The target is an ATP-binding protein from Opitutaceae, possibly a single domain of it: MNGVPLQLHEAILGQTGSGKSHLAKHKASHLKASGIGVLVLHMDIEPWPLACHSWQTDDPAEFLRMFWAARNCACFMELADAEVDKYDLGFHRCFTKGRHFGHRCFFVSQRAAQVHPAIRENCTSLALFSVQADPAKLWSKEFNDPVLLKAASLPPHCFYYKTNRYTPARLLKLSA

The starting binder is a nanobody (VHH) of 112 residues: EVQLVESGGGLVQAGGSLRLSCVASGIISSKSNMAWYRQPPGNERDWVATIGEGRAAYADSVKGRFTVSRDNAKNTLYLQMNSLEPEDTATYYCWDQKRNIWGQGTLVTVSS

The two are predicted to dock like this:
């Protein structure tokens, strides 16, 4: 496992209020503290805390411009549902081509069933919070792990985590 | 090369009001968020308020006392600050979230 080249990209998925954004911000803050540049696309009204990023925009076009101009960054994409459909052609290329720029991409979404197939296929790790049964089934099939079906029954702040497609999902809980 | 310049800071007694302005050298996007932050002396920069398309949000400490607004024709962001308290003493910065650029700040001092 450790000797196999892994795609570095991750999906962080769950219903509103599940904890997905908290996990994303936690990962971003740790990456920034380790000296990695952190780029954030966040389209909601309250910005991510300054400790969680090196650069943040609410504009998809500006994010993509910075994404392709930068190198070796952790890149978090948290889109509004309507904007995901509007910009999907540009964002899937972040996941298919971003590693040539040294980027590690994180897709953060409450629309787990509607993640573009190219994004889904290029994620090697997964944090799956509470979702409905159909999204749970989709991601269970994508990662070939029937434990993920149980995401349909998760309470808030609990998630199944896969560090890669070969390691069994682990049940984890965000600390309070 | 959009630049942001804040103005309107000064000395004011507790209970008073001030209106801050942030003028951009280029067009402020009406569809992206513009924000006010503040940095109290010796402390980290804190979020105050954000205005986006058709909505605004505020930090709990200023809710009900501060109002963010903008005039897109003038490329200007405003912060109306009422019922000022000594804890509101800080350098106030505007931030263009689309371009990730900051102004140089304007100092507000609220005396007891």
């Amino acid at each position: 496992m450790n000797g196999v080249p892994l795609q570095l990209h991750e999906a962080i998925l769950g219903q509103t209020g599940s904890g997905k954004s908290h996990l994303a911000k936690h990962k971003a803050s740790h990456l920034k503290a380790s000296g990695i540049g952190v780029l954030v696309l966040h389209m909601d009204i309250e910005p991510w805390p300054l400790a969680c990023h090196s650069w943040q925009t609410d504009d998809p076009a500006e994010f993509l411009r910075m994404f392709w101009a930068a190198r070796n960054c952790a890149c978090f994409m948290e889109l509004a549902d309507a904007e995901v459909d509007k910009y999907d052609l540009g964002f899937h290329r972040c996941f298919t081509k971003g590693r040539h720029f040294g980027h590690r991409c994180f897709f953060v979404s409450q629309r787990a069933a509607q993640v573009h197939p190219a994004i889904r296929e290029n994620c090697t790790s997964l944090a799956l919070f509470s979702v409905q049964a159909d999204p749970a089934k989709l991601w269970s099939k994508e990662f070939n792990d029937p434990v993920l079906l149980k995401a349909a029954s998760l309470p808030p702040h609990c998630f199944y985590y896969k560090t890669n497609r070969y390691t069994p999902a682990r049940l984890l809980k965000l600390s309070a | 090369e959009v630049q942001l310049v804040e103005s309107g800071g000064g000395l004011v007694q507790a209970g008073g009001s001030l209106r801050l302005s942030c003028v951009a050298s280029g067009i402020i996007s009406s569809k992206s968020n513009m924000a006010w932050y503040r940095q109290p002396p010796g402390n980290e920069r804190d979020w105050v308020a954000t205005i986006g398309e058709g909505r605004a949000a505020y930090a709990d400490s200023v809710k009900g006392r501060f109002t963010v607004s903008r005039d897109n024709a003038k490329n200007t962001l405003y912060l109306q600050m009422n019922s000022l308290e000594p804890e509101d003493t800080a350098t106030y910065y505007c931030w263009d979230q689309k371009r990730n650029i900051w102004g140089q700040g304007t100092l507000v001092t609220v005396s007891s």

The site comprises a target loop from Asp44 to Trp48, the helical residues Leu50 and Glu62, the strand residues His42 and Trp55 to Thr57, and the loop residues Asp58 and Asp59. The nanobody's CDR1 and CDR2 meet Asp44, Ile45 and Asp58, its CDR3 lies along the strand, and its framework covers Glu46, Pro47 and Leu50.

All structures here are computed, and every effect on binding is a prediction from the modelled interface, not a measurement. Residues are numbered sequentially along each chain, without an antibody numbering scheme. Each variant mutates the best binder so far, called the parent, and is compared with it.

## Arg55 to Asn and Asn100 to His

In CDR2, Arg55 forms a salt bridge with target Asp44 and rests against target Ile45, while Asn100 in CDR3 contacts target Trp55. With Asn and His in their places, the variant ranks about level with the parent, which is retained.

Asn55 loses the salt bridge and only grazes Ile45, but His100 adds a hydrogen bond to Trp55. Binder Gln97 gains a hydrogen bond to target Asp58, and binder Asn33 loses part of its hold on Asp44 and Asp58. Gains and losses may cancel.

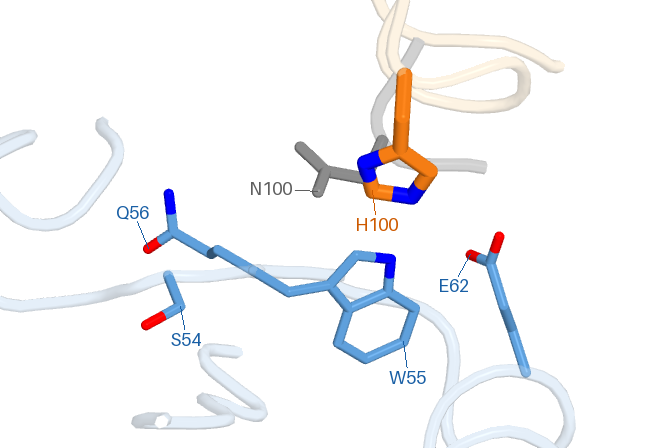
Asn100 to His near target Ser54, Trp55, Gln56 and Glu62, with the old side chain gray, the new one orange and target residues blue. Each close-up shows one of several predicted models, with close polar atoms joined by dashes; the text follows the consensus of the predictions, so the two can differ.

## Ala57 to Lys

Ala57, in CDR2, makes a small nonpolar contact with target Ile45. On mutation to Lys, the modelled interface improves, and this variant becomes the parent.

Lys57 keeps the Ile45 contact and extends to target Glu46, lying against it and forming a salt bridge. Lysine probably suits this spot because its hydrocarbon stem can cover the isoleucine while its charged tip reaches the neighbouring acid.

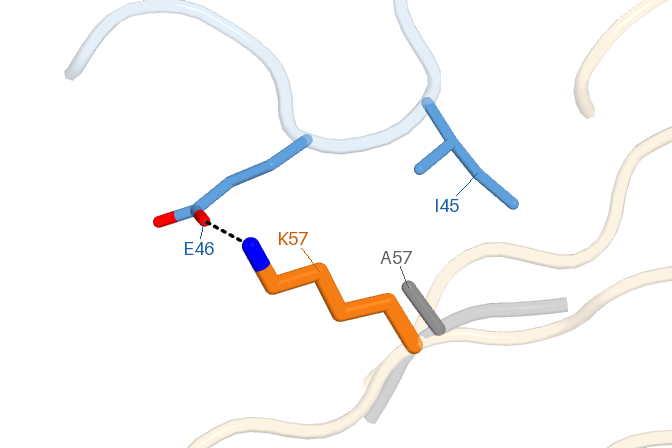
Ala57 to Lys beside target Ile45 and Glu46.

## Gly52 to Met

Gly52 of CDR2 only brushes target Ile45. The Met variant ranks far lower and is set aside.

No reliable binding pose emerges, so there are no new contacts to examine. There may be little room for a side chain here, or the loop may need a backbone shape that glycine adopts most easily.

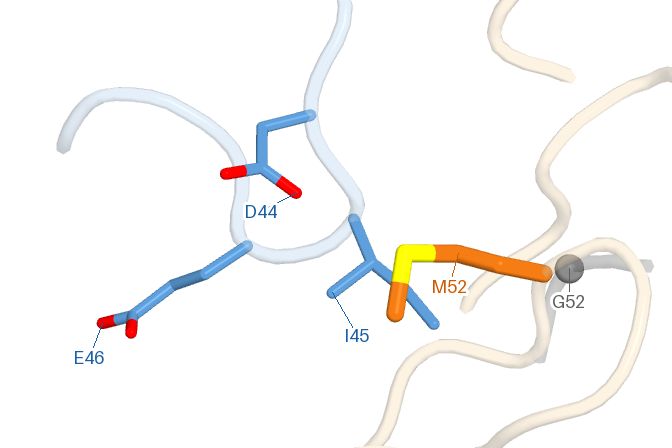
Gly52 to Met, overlaid on the parent's pose, with target Asp44, Ile45 and Glu46.

## Thr50 to Ser

Thr50, in CDR2, lies against target Ile45 and hydrogen-bonds to its backbone. Serine leaves the ranking essentially unchanged, and the parent stays.

Ser50 preserves both interactions, and binder Gln97 picks up a hydrogen bond to the backbone of target Asp44. The hydroxyl shared by serine and threonine appears to matter more than threonine's methyl group.

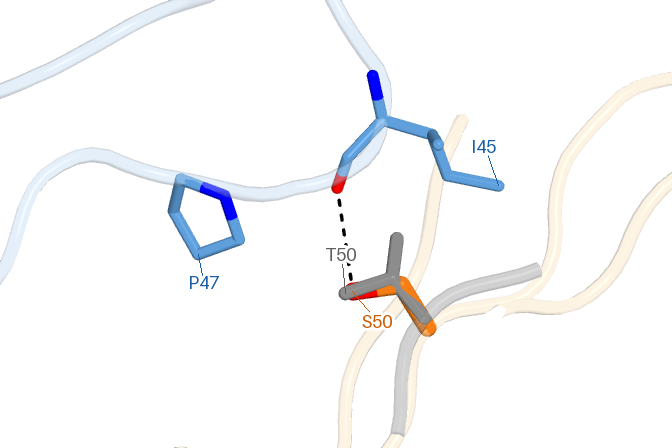
Thr50 to Ser next to target Ile45 and Pro47.

## Lys98 to Tyr

Lys98 in CDR3 makes a backbone hydrogen bond with target Thr57 and lies against target Asp59 and Glu62. With Tyr here, the modelled interface deteriorates sharply, and the mutation is dropped.

The variant cannot be placed on the target with confidence. A flexible, positive side chain plausibly complements this acidic patch better than a rigid, neutral ring.

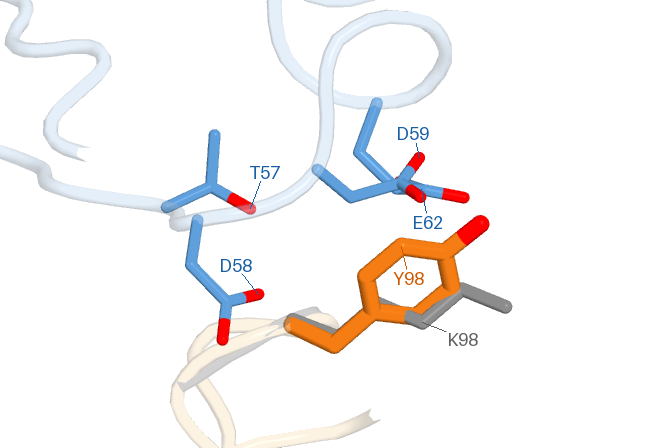
Lys98 to Tyr, superposed on the parent's pose, with target Thr57, Asp58, Asp59 and Glu62.

## Gln97 to Asn and Asn100 to Asp

Both positions belong to CDR3. Gln97 hydrogen-bonds to the backbone of target His42, shares a backbone hydrogen bond with target Thr57 and touches Asp58, while Asn100 contacts target Trp55. Mutating them to Asn and Asp gives a variant that ranks much lower and is discarded.

Its pose is uncertain. The shorter Asn97 may not reach far enough, and Asp100 brings negative charge to an already acidic site, but their effects cannot be separated.

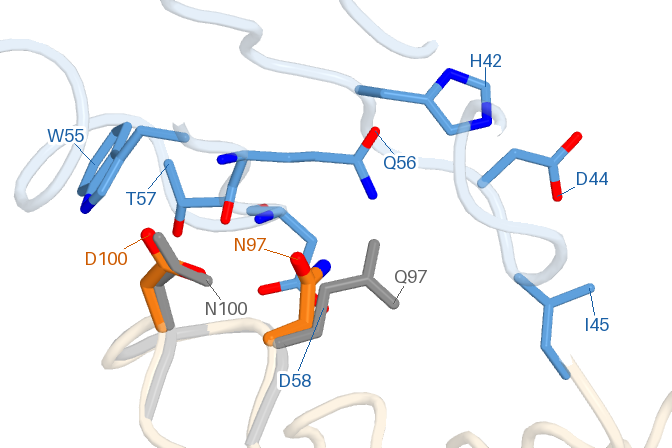
Gln97 to Asn and Asn100 to Asp, laid onto the parent's pose, with target His42, Asp44, Ile45 and Trp55 to Asp58.

## Arg99 to Leu

Arg99, also in CDR3, has no persistent contact with the target. When it becomes Leu, the modelled interface deteriorates greatly, so Arg99 stays.

Leu99 has no persistent contact either, yet other interactions shift. Binder Lys57 leaves target Glu46 for a salt bridge with Asp44, and binder Trp95 loses target Pro47. Binder Asn33 now touches target Ile45, and Lys98 pairs with target Asp59. These exchanges do not readily explain so large a fall, although arginine may help through loop shape or overall charge.

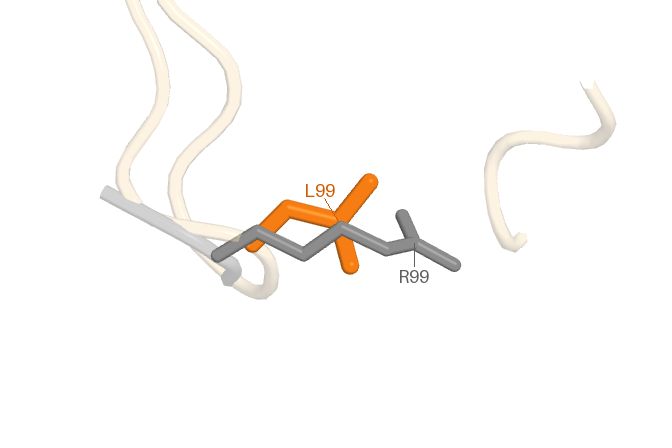
Arg99 to Leu, with the parent laid onto the variant's pose and no target residue close enough to draw.

## Asn33 to Lys and Ala56 to Trp

Asn33 in CDR1 hydrogen-bonds to target Asp58 and to the backbone of Asp44, whereas Ala56 in CDR2 makes only glancing contact with target Ile45. The variant carrying Lys33 and Trp56 ranks far below the parent and is not kept.

No dependable pose is found. Both replacements add bulk near the target's Asp44 loop, and this pair alone cannot show which is responsible.

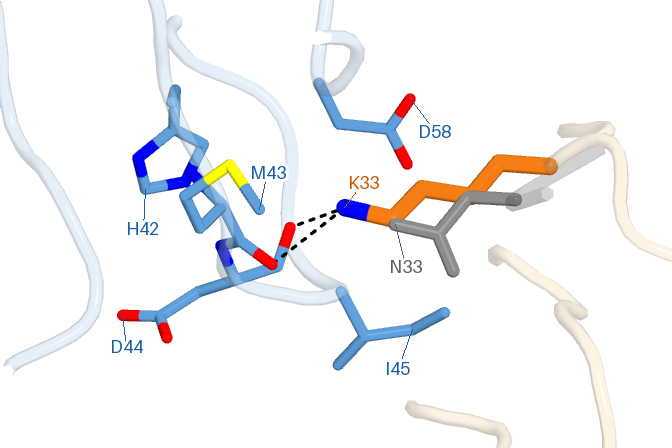
Asn33 to Lys among target His42, Met43, Asp44, Ile45 and Asp58.

## Gln97 to Lys

Gln97, which contacts target His42, Thr57 and Asp58, is now mutated on its own, to Lys. The modelled interface deteriorates severely, and the parent is unchanged.

The complex has no well-defined pose. Despite the nearby acids, this position may be too enclosed to accommodate a charged amine.

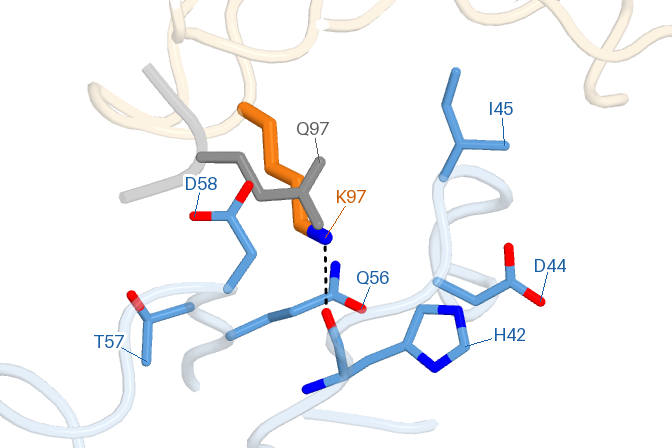
Gln97 to Lys with target His42, Asp44, Ile45, Gln56, Thr57 and Asp58.

## Asn33 to Lys

Here Asn33, the hydrogen-bonding partner of target Asp44 and Asp58, becomes Lys while Ala56 is left alone. The variant ranks far lower and is rejected.

Again the pose is unresolved. Lys33 is therefore enough to cause a large fall, and the effect of Trp56 remains unknown. The position seems to need the short reach and hydrogen-bond geometry of an amide more than a charge opposite to the target's.

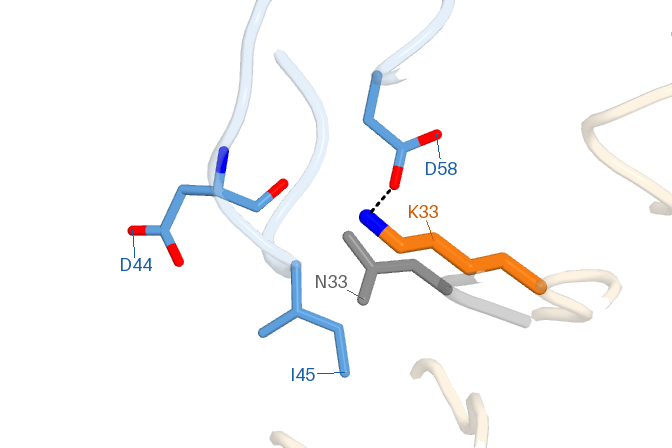
Asn33 to Lys near target Asp44, Ile45 and Asp58.

## Thr50 to Phe and Asn100 to Leu

Thr50 hydrogen-bonds to the backbone of target Ile45, and Asn100 sits against target Trp55. With Phe and Leu replacing them, the modelled interface deteriorates drastically, and neither mutation is retained.

No trustworthy pose results. Phe50 removes the hydroxyl that serine preserved and may crowd Ile45, but the loss of polarity at position 100 could also contribute.

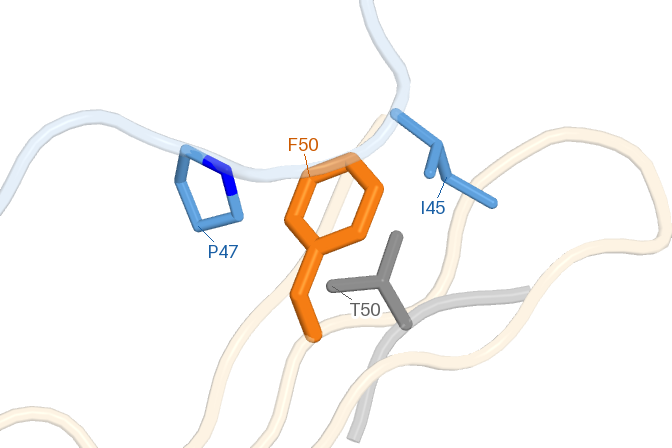
Thr50 to Phe beside target Ile45 and Pro47.

## Ile28 to Asp and Gln97 to Met

Ile28 in CDR1 makes no lasting target contact, while Gln97 meets target His42, Thr57 and Asp58. The variant with Asp28 and Met97 ranks higher and becomes the parent, carrying Lys57 with it.

Met97 gives up the His42 hydrogen bond, keeps the Thr57 and Asp58 contacts, and newly packs against target Pro47. Asp28 stays clear of the target. A long, uncharged side chain reaching the proline ring is a plausible reason for the gain, and would fit the low ranks of the Asn97 and Lys97 variants. A contribution from Asp28 cannot be excluded.

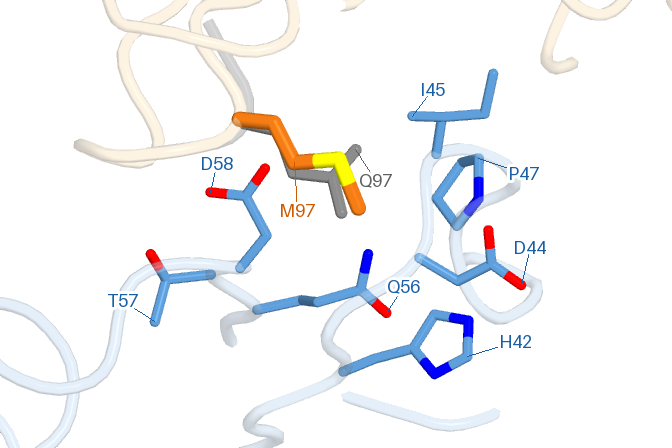
Gln97 to Met with target His42, Asp44, Ile45, Pro47 and Gln56 to Asp58.

## Gly52 to Pro

In the current parent, Gly52 has no consistent contact with the target. Proline makes the modelled interface deteriorate steeply, so glycine remains.

As with methionine, no convincing pose is obtained. That two such different residues fare alike suggests that CDR2 depends on glycine's small size or backbone freedom.

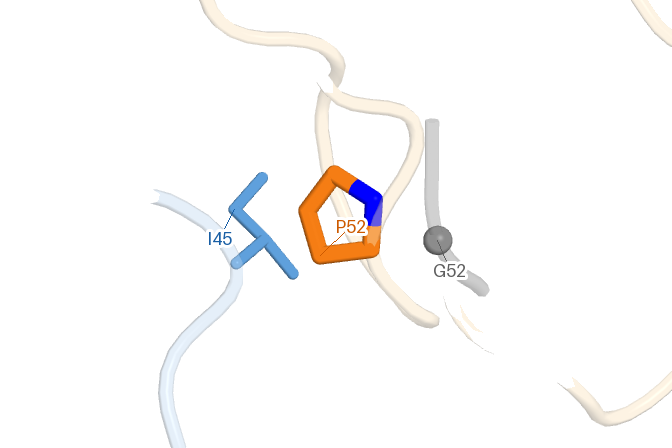
Gly52 to Pro, overlaid on the parent's pose, near target Ile45.

## Glu53 to Pro and Ala56 to Thr

Within CDR2, Glu53 has no stable target contact and Ala56 just skims target Ile45. With Pro53 and Thr56, the modelled interface improves, and both mutations pass into the new parent.

The contacts do not explain the gain, since Pro53 remains off the target and Thr56 still only skims Ile45. Proline may stiffen the loop, or removing a negative charge may help near an acidic surface. Neither mutation is tested alone.

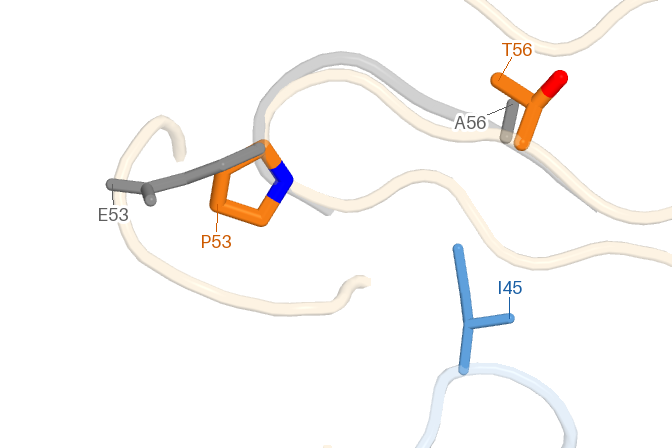
Glu53 to Pro and Ala56 to Thr, with target Ile45.

## Trp95 to Arg and Asn100 to Ser

Trp95 in CDR3 lies against target Pro47 and Gln56. Asn100 contacts target Trp55 and, in this parent, hydrogen-bonds to the backbone of Gln56. The variant with Arg95 and Ser100 ranks about the same and is not adopted.

Ser100 reproduces the asparagine's interactions, while Arg95 only lightly touches target Leu50, His53 and Gln56. Binder Met97 exchanges its contacts with target Thr57 and Asp58 for a hydrogen bond between its backbone and that of Asp58, and binder Lys98 loses its own bond to Asp58. CDR3 seems able to adjust to the loss of the tryptophan, at least alongside Ser100.

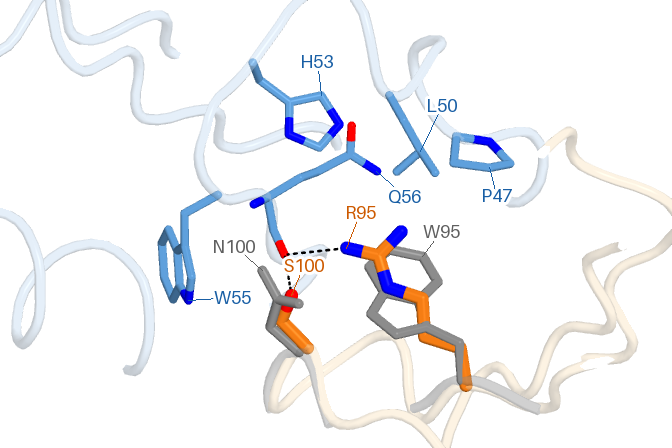
Trp95 to Arg and Asn100 to Ser with target Pro47, Leu50, His53, Trp55 and Gln56.

## Ser32 to Gly and Met34 to Leu

These CDR1 residues flank Asn33, and neither holds a contact with the target. Mutation to Gly and Leu leaves the modelled interface much as it was, and the parent stands.

The new residues also stay off the target, which is consistent with the neutral result.

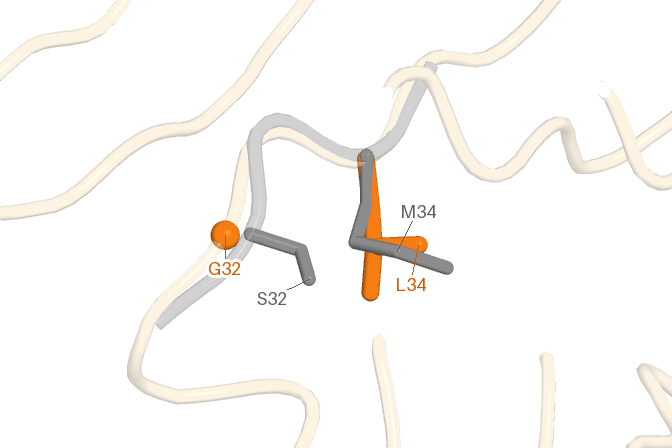
Ser32 to Gly and Met34 to Leu, with no target residue near enough to draw.

## Lys98 to Gly

Lys98 now makes backbone hydrogen bonds with target Thr57 and Asp58 and still lies against Asp59 and Glu62. The Gly variant ranks lower and is not carried forward.

Gly98 keeps the backbone hydrogen bonds but loses the contacts with Asp59 and Glu62, suggesting that the lysine side chain contributes in its own right. The fall is milder than with tyrosine, perhaps because glycine leaves a gap where a ring would obstruct.

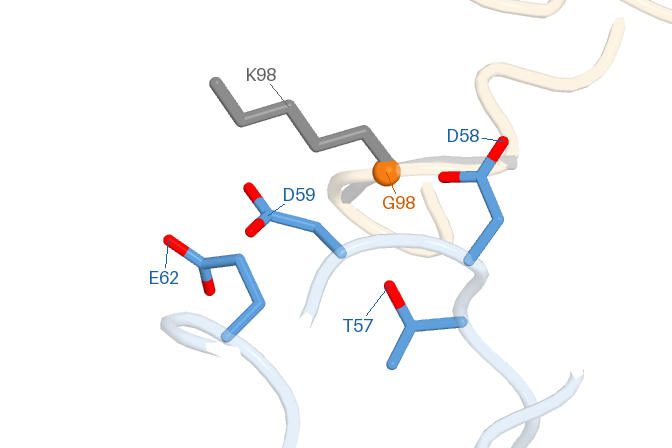
Lys98 to Gly beside target Thr57, Asp58, Asp59 and Glu62.

## Arg55 to Phe

Arg55 still pairs with target Asp44 and rests on Ile45. With Phe in its place, the variant ranks much lower, and the parent is kept.

Phe55 retains the Ile45 contact but has no salt bridge, and binder Lys98 loses its backbone hydrogen bond to target Asp58. The missing salt bridge may not be the whole reason, because Asn55 was tolerated alongside His100 in an earlier parent. A nonpolar ring beside Asp44 may be less acceptable than a small polar group.

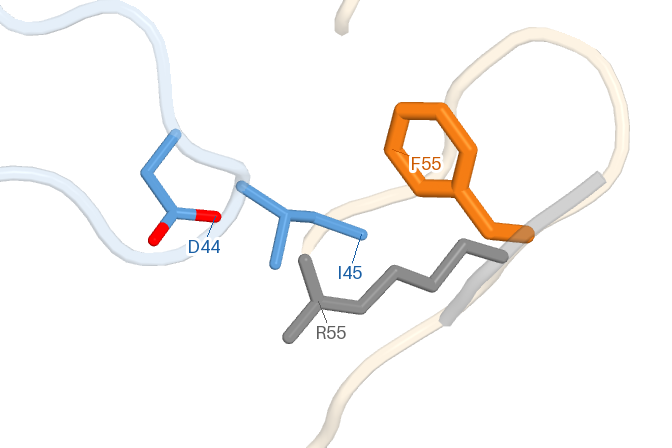
Arg55 to Phe next to target Asp44 and Ile45.

## The resulting design and the site's preferences

The best design carries Ile28 to Asp, Glu53 to Pro, Ala56 to Thr, Ala57 to Lys and Gln97 to Met. It ranks far higher than the starting nanobody, and its interface is predicted with confidence.

Its sequence is: EVQLVESGGGLVQAGGSLRLSCVASGIDSSKSNMAWYRQPPGNERDWVATIGPGRTKYADSVKGRFTVSRDNAKNTLYLQMNSLEPEDTATYYCWDMKRNIWGQGTLVTVSS

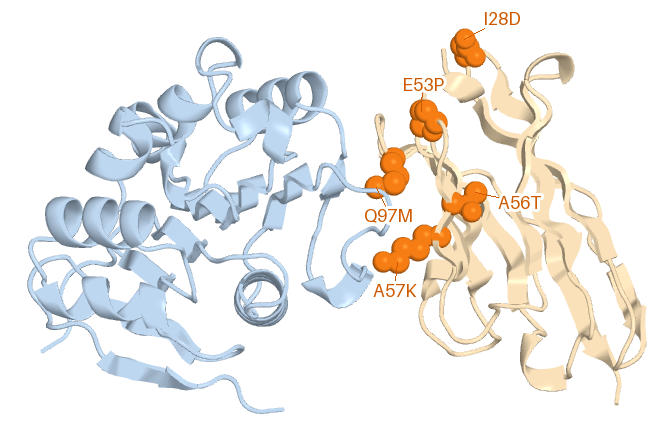
The whole final complex, with the target pale blue, the binder pale orange and side chains that differ from the start as orange spheres.

The predictions favor a binder that covers the target's nonpolar Ile45, Pro47 and Leu50 while placing positive charges by the surrounding acids. Binder Arg55 pairs with target Asp44, Lys57 pairs with Glu46, and Lys98 lies against Asp59 and Glu62. Of the retained mutations, only Lys57 improves the modelled interface in a test of its own. Framework residues Tyr37, Arg45 and Trp102 cover target Leu50, and Trp47 covers Glu46 and Pro47, though none of them is varied.

Closer in, fit appears to count for more than charge. The predictions favor Asn at binder position 33 for target Asp58, a small hydroxyl residue at 50 for the Ile45 backbone, and a long, uncharged side chain at 97, where Met reaches Pro47. Binder residues 97 and 98 also make backbone hydrogen bonds along the target's Thr57 and Asp58. Position 100, beside target Trp55, appears to accept Asn, His or Ser, and Trp95 may be replaceable.

The predictions argue against lysine at binder positions 33 and 97, aromatic rings at 55 and 98, and removing the side chain at 98. They also favor keeping Gly52 and Arg99, although neither holds a steady contact with the target.